Interviewer: What is the starting design, and how does it sit?

Target, an archaeal nickel-responsive regulator: MVVISVSLSAQELKEFEEVANRAGFSSRSDAVRDALSRFVSANSWASGMEGRVSCVVSIIYADRKKHHVHEVVHQYADIVHSSMHTHLEHRCVEQIVLDGDAEEVRKLLVELSAHKDVRITMSMF

Starting nanobody: QVQLVESGGGMVQPGGSLRLSCAASGFTFSQYTMSWVRRAPGKGPEWVSDITGDGTYKWYADSVKGRFTISRDNAKNTLYLQMNSLKPEDTALYYCARRAISRKGAHDHWGQGTQVTVSS

A model of the two together, with the target as the first chain:
Amino acid sequence: MVVISVSLSAQELKEFEEVANRAGFSSRSDAVRDALSRFVSANSWASGMEGRVSCVVSIIYADRKKHHVHEVVHQYADIVHSSMHTHLEHRCVEQIVLDGDAEEVRKLLVELSAHKDVRITMSMF
Amino acid sequence: QVQLVESGGGMVQPGGSLRLSCAASGFTFSQYTMSWVRRAPGKGPEWVSDITGDGTYKWYADSVKGRFTISRDNAKNTLYLQMNSLKPEDTALYYCARRAISRKGAHDHWGQGTQVTVSS
């Protein structure tokens, strides 16, 4: 068992504890371990992709990030086959169908997820 | 065999407009990101604009943003470039190019180009 320390704002901690309680976790440590496990799993899926892959990626980000997100997508435009854009108040929601080499898909997703304000989910076909 | 054939070039005065077309054949047009690239006299190629296969993302070089509009009609296998507010520095041979799927930023097929001349 290794002990680590993290710094959180008061608001972040409050929101985390409220969600952890509603989700039924008996301790703060149990909720954090579950969150870390989910983070590792979500970011490890890319390492299992090989060859040519097709997937749907949903991204949600603040309006102020739109230019940056679109510049990242431009670098990988050759694997983007279709997309949907929805604008909800303060956020952009994009659903992108990717089809291409697994290495290029992985690179795109890593670059998009490097920003903490960008939420990403993916489904493989 | 992949073919890209540009048309719609010509001579215009500064401030004028032109619409370029690129007829594509020999491949599934809707699956490819397409580019316009131009080459001014005595200069190397300059990227102008990209559009994704379904047309949902479009990108422009800073030098043409707000003046040029890229579009495509996948039912007609045709790529377009609407050029407004043309300037003498827009004088160039304009190429339609297909982005390679397996090489970031690379183009694997090019048209012969169509000449645009903006006289000043």

Designer: It lies across a target helix and neighbouring strands. Numbering each chain sequentially, binder W47, D50 and W59 gather around target H74. In CDR2, D54, T56 and Y57 meet target S83, while R99 in CDR3 pairs with target D78. All structures and changes in binding here come from computation, with no measurement behind them.

Interviewer: What does I101R+S102G do in CDR3?

Designer: It scores above the start and becomes the parent, the design that further substitutions build on. Both old residues only graze the target. R101 forms a salt bridge with target D99, despite the nearby positive charge of target R52, and G102 hydrogen-bonds backbone to backbone with target D78. Binder R99 and G105 also gain contacts with that aspartate. Either substitution could be responsible.

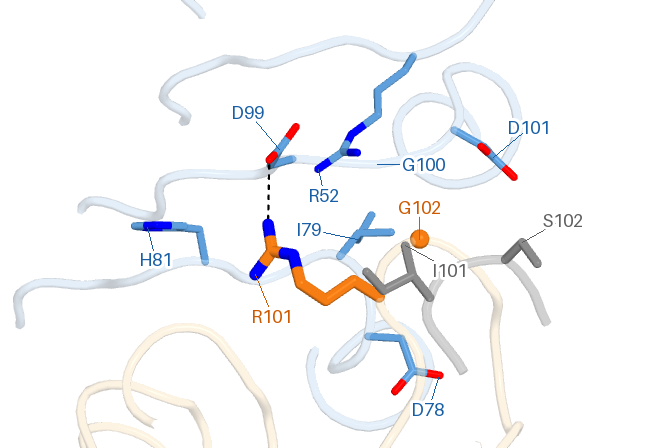
I101R+S102G near target R52, D78 and D99, with old side chains gray, new ones orange and target residues blue. Each close-up shows one of several predicted models, with close polar atoms joined by dashes; only those that persist from model to model count as bonds in the text.

Interviewer: And T56G, in CDR2?

Designer: The modelled interaction gets stronger, so G56 is carried forward. Threonine's hydrogen bond to target S83 gives way to one from the glycine backbone to target H85. Dropping the side chain may let the loop settle against the strand.

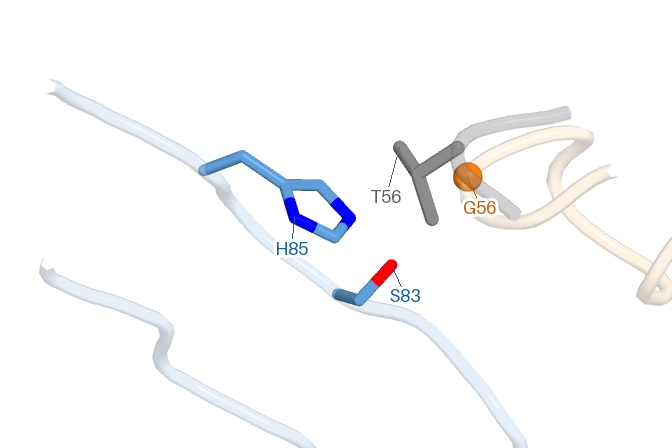
T56G beside target S83 and H85.

Interviewer: What about T33V, in CDR1?

Designer: It is predicted to be beneficial and joins the parent. Threonine hydrogen-bonds to the backbone of target A77, whereas the similarly sized valine rests against target A77 and D78, suggesting that nonpolar packing suits this spot. Binder D54 also gains a hydrogen bond to target S83, and the bond from binder G102 to target D78 reappears.

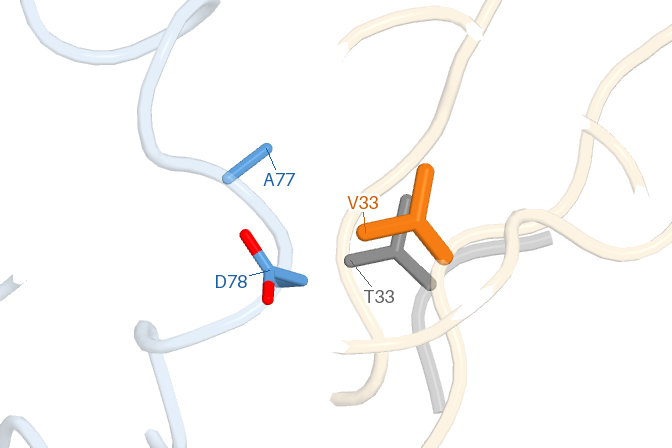
T33V beside target A77 and D78.

Interviewer: How does Y57H fare?

Designer: It scores far below the parent. The tyrosine lies against target H70, V73, V80, S83, H85, E94 and I96, hydrogen-bonding to the glutamate. Histidine keeps only target S83, and neighbouring CDR2 hydrogen bonds rearrange. The smaller, more polar ring probably cannot span helix and strands.

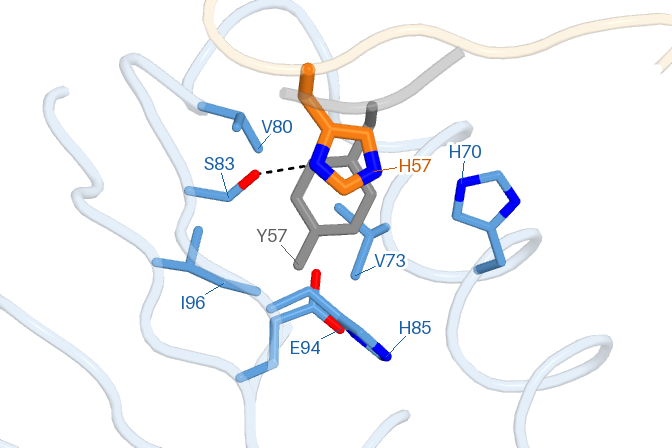
Y57H among target H70, V73, V80, S83, H85, E94 and I96.

Interviewer: What happens with D54R+R99K?

Designer: The modelled interaction gets weaker. Arginine still lies against target H81 and S82, but lacks aspartate's hydrogen bonds to the backbone and side chain of target S83. Binder G56 and Y57 also lose target H85. Position 99 only brushes target H74 in both parent and candidate, so 54 is the likelier cause.

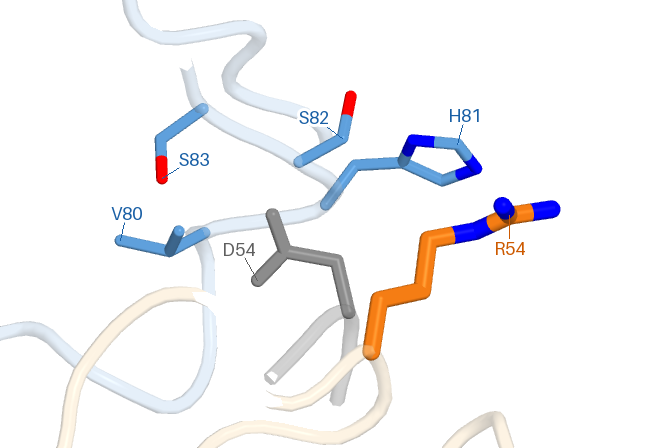
D54R beside target H81, S82 and S83.

Interviewer: And D54G alone?

Designer: It is predicted to be strongly deleterious. Glycine hardly reaches target H81, the bonds to target S83 vanish, and binder G56 and Y57 again lose target H85. This isolates position 54 and suggests that aspartate holds the surrounding loop in place.

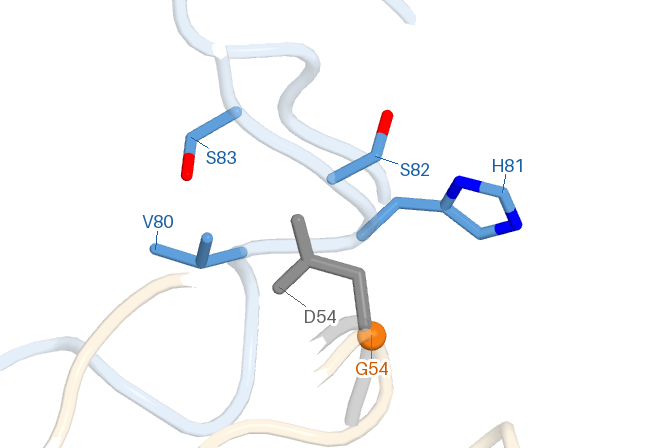
D54G with target V80 through S83.

Interviewer: What about D54Q+K104Y?

Designer: That candidate scores far below the parent. Glutamine is polar but longer than aspartate, and the links to target S83 and H85 seen with D54 disappear. In CDR3, lysine lies along target Q75 and Y76, while tyrosine only skims the former. Both losses may contribute.

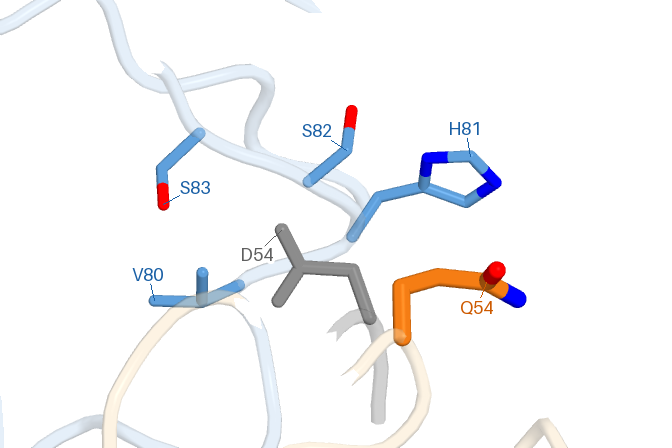
D54Q near target H81, S82 and S83.

Interviewer: How does V33F+D54N compare?

Designer: The modelled interaction gets much weaker. No reliable pose emerges, so contacts cannot explain it. Phenylalanine might crowd target A77 and D78, where valine fits, but its effect cannot be separated from asparagine's.

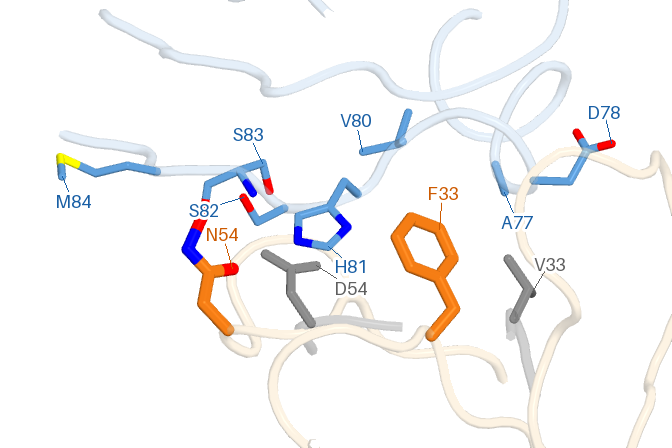
V33F+D54N with target A77, D78 and V80 through M84.

Interviewer: What does G102A do?

Designer: It is predicted to be neutral, and the parent keeps glycine. Alanine loses the backbone hydrogen bond to target D78 and makes no lasting contact, so that bond appears dispensable.

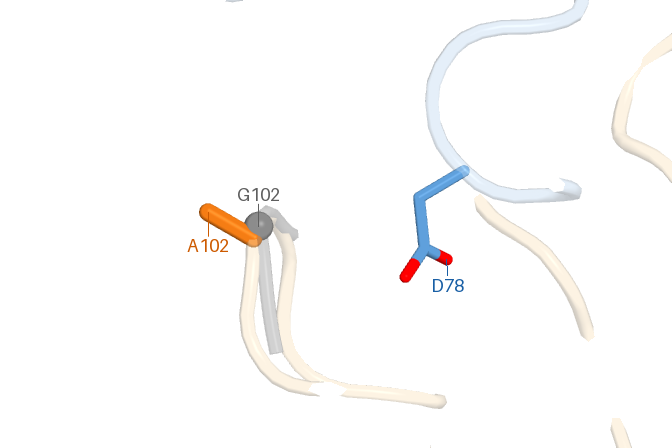
G102A beside target D78.

Interviewer: And D54S+R99S?

Designer: It scores far below the parent. S54 hydrogen-bonds to the backbone of target H81 instead of target S83. Binder G56 and Y57 lose target H85, and the tyrosine also leaves target I96. S99 gives up only a marginal contact, which again points toward position 54.

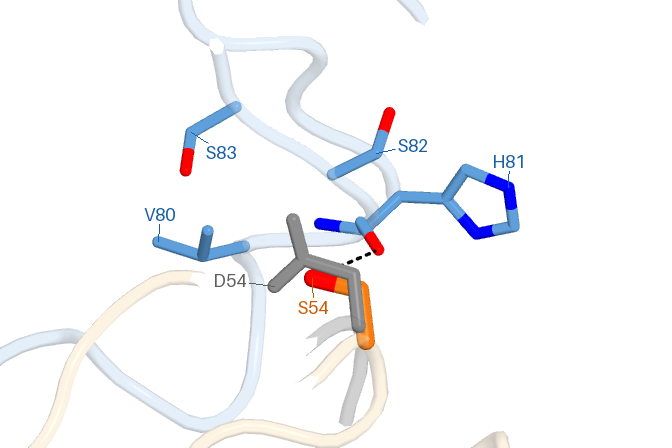
D54S alongside target V80 through S83.

Interviewer: What about K104R?

Designer: It scores level with the parent and is not kept. Arginine adds a hydrogen bond to target Q75 but stops leaning on target Y76, plausibly an even trade.

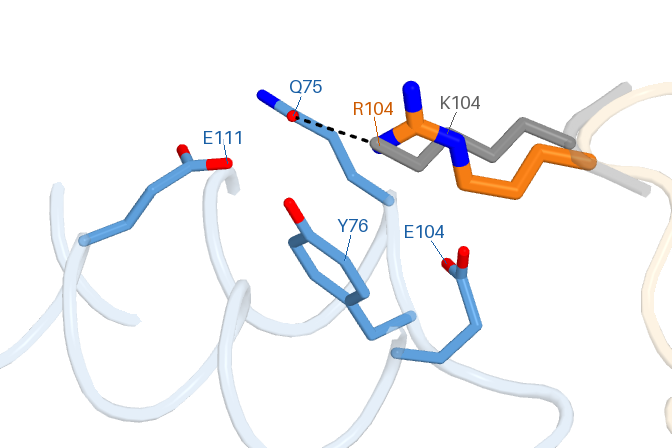
K104R near target Q75 and Y76.

Interviewer: How does G56D+R101L fare?

Designer: The pair is predicted to be highly deleterious. D56 bonds to target S83 in place of target H85, while binder D54 loses its bond to that serine's side chain, as if the aspartates compete. Binder Y57 loses target H85 and I96. Leucine, meanwhile, cannot make the hydrogen bonds that the parent's R101 offers the backbone of target D78 and D99. Either substitution could account for the drop.

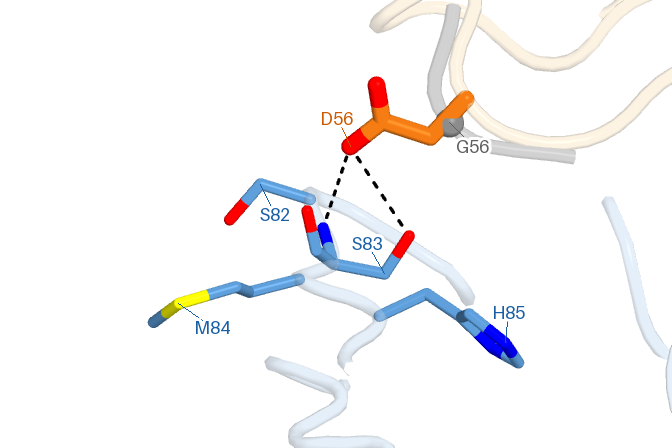
G56D with target S82 through H85.

Interviewer: And R101K+K104R?

Designer: The modelled interaction is essentially unchanged, so the parent stays. K101 loses arginine's backbone contacts and remains near target R52. R104 hydrogen-bonds to target Y76 but approaches the positive target K107. Either long, basic side chain seems acceptable at these positions.

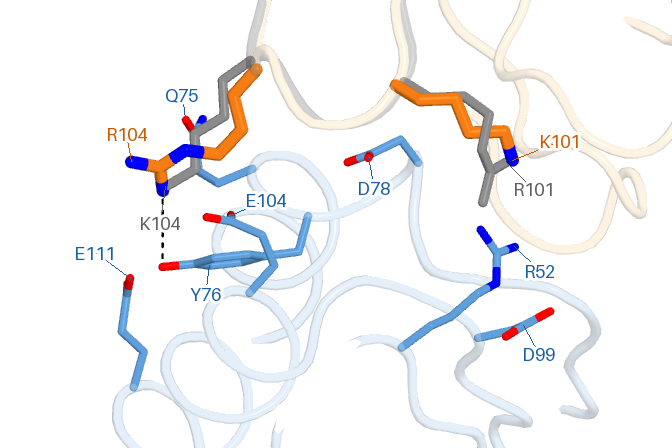
R101K+K104R near target R52, Q75, Y76, D78 and D99.

Interviewer: What happens with G56S+K104R?

Designer: It scores below the parent. Like threonine and aspartate, S56 bonds to target S83 instead of target H85, and binder D54 loses a bond to that target serine. R104 sits as in the previous candidate. Since K104R alone is neutral, G56S is the probable cause.

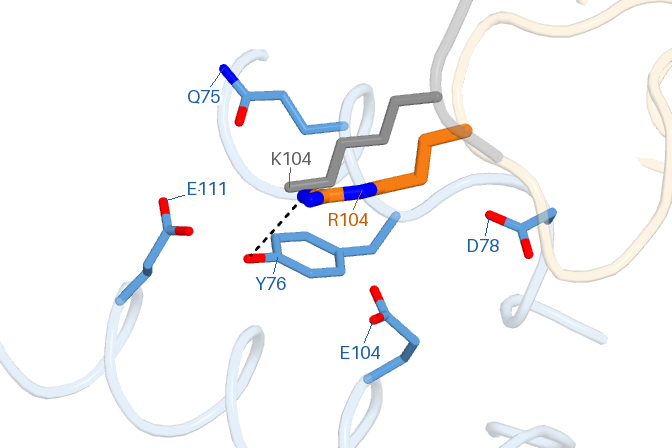
K104R with target Q75, Y76 and D78.

Interviewer: What about Y57Q+W59E?

Designer: The modelled interaction gets far weaker, and the binder's placement is uncertain. In the parent, W59 covers target V73, H74 and A77 and hydrogen-bonds to the backbone of target H70. Replacing it and Y57 with flexible polar residues presumably removes much of the packing.

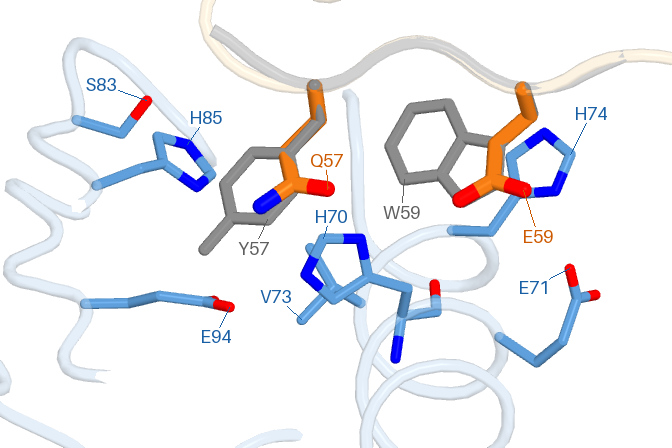
Y57Q+W59E laid onto the parent's pose, near target H70, V73, H74 and E94.

Interviewer: And D50F?

Designer: It is predicted to be severely deleterious. Aspartate sits against target H74 and hydrogen-bonds to it. Phenylalanine cannot make that bond and may be too bulky, though without a dependable pose this remains an inference.

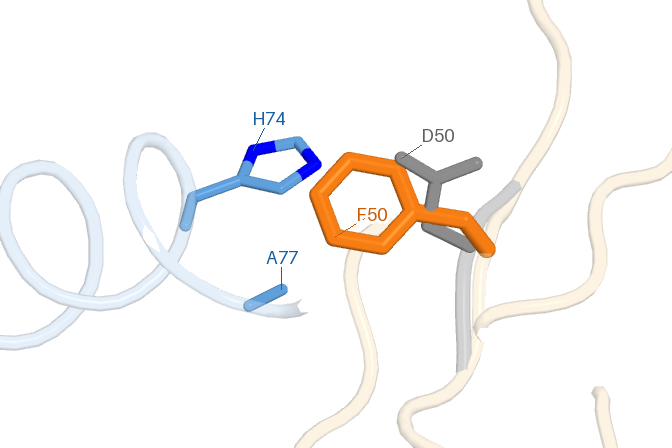
D50F laid onto the parent's pose, beside target H74 and A77.

Interviewer: How does D54N+Y57F compare?

Designer: It scores far below the parent, conservative as both substitutions are. N54 keeps the bond to the backbone of target S83 but not to its side chain. F57 retains most of the packing but lacks the hydroxyl that bonds to target E94. Contact with target H85 goes too, and a salt bridge from binder R101 to target D99 does not compensate. Polar detail seems to matter, though each substitution's share is unknown.

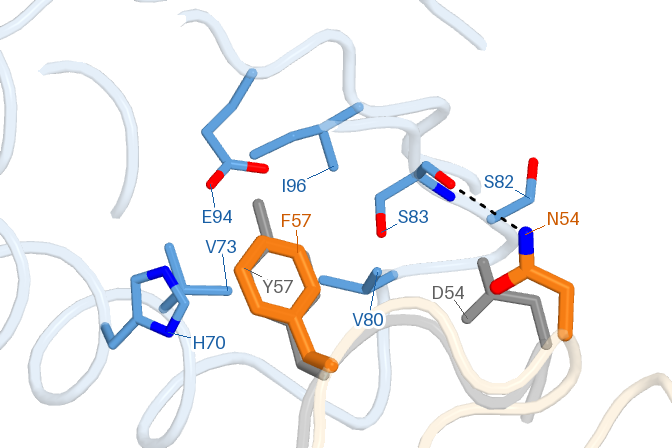
D54N+Y57F among target H70, V73, S82, S83 and E94.

Interviewer: Which design comes out best overall?

Designer: The one carrying T33V+T56G+I101R+S102G. It scores far above the start, with a confidently predicted interface.

Its sequence: QVQLVESGGGMVQPGGSLRLSCAASGFTFSQYVMSWVRRAPGKGPEWVSDITGDGGYKWYADSVKGRFTISRDNAKNTLYLQMNSLKPEDTALYYCARRARGRKGAHDHWGQGTQVTVSS

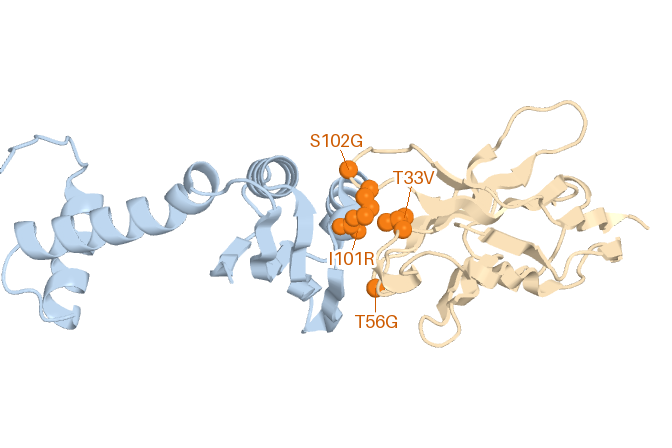
The whole final complex, target pale blue and binder pale orange, with side chains that differ from the start as orange spheres.

Interviewer: What does this target want from a binder?

Designer: The predictions favor an interface carried by CDR2: aspartate at 50 for target H74, aspartate at 54 for target S83, glycine at 56 for target H85, and tyrosine at 57 spanning helix and strands to reach target E94. W59 covers the helix, although no candidate changes it alone. They also favor a small nonpolar valine at 33. CDR3 is more tolerant, accepting arginine or lysine at 101 and 104, and glycine or alanine at 102. They argue against replacing D54, shrinking Y57, adding a side chain at 56, or putting a bulky ring at 50 and possibly 33.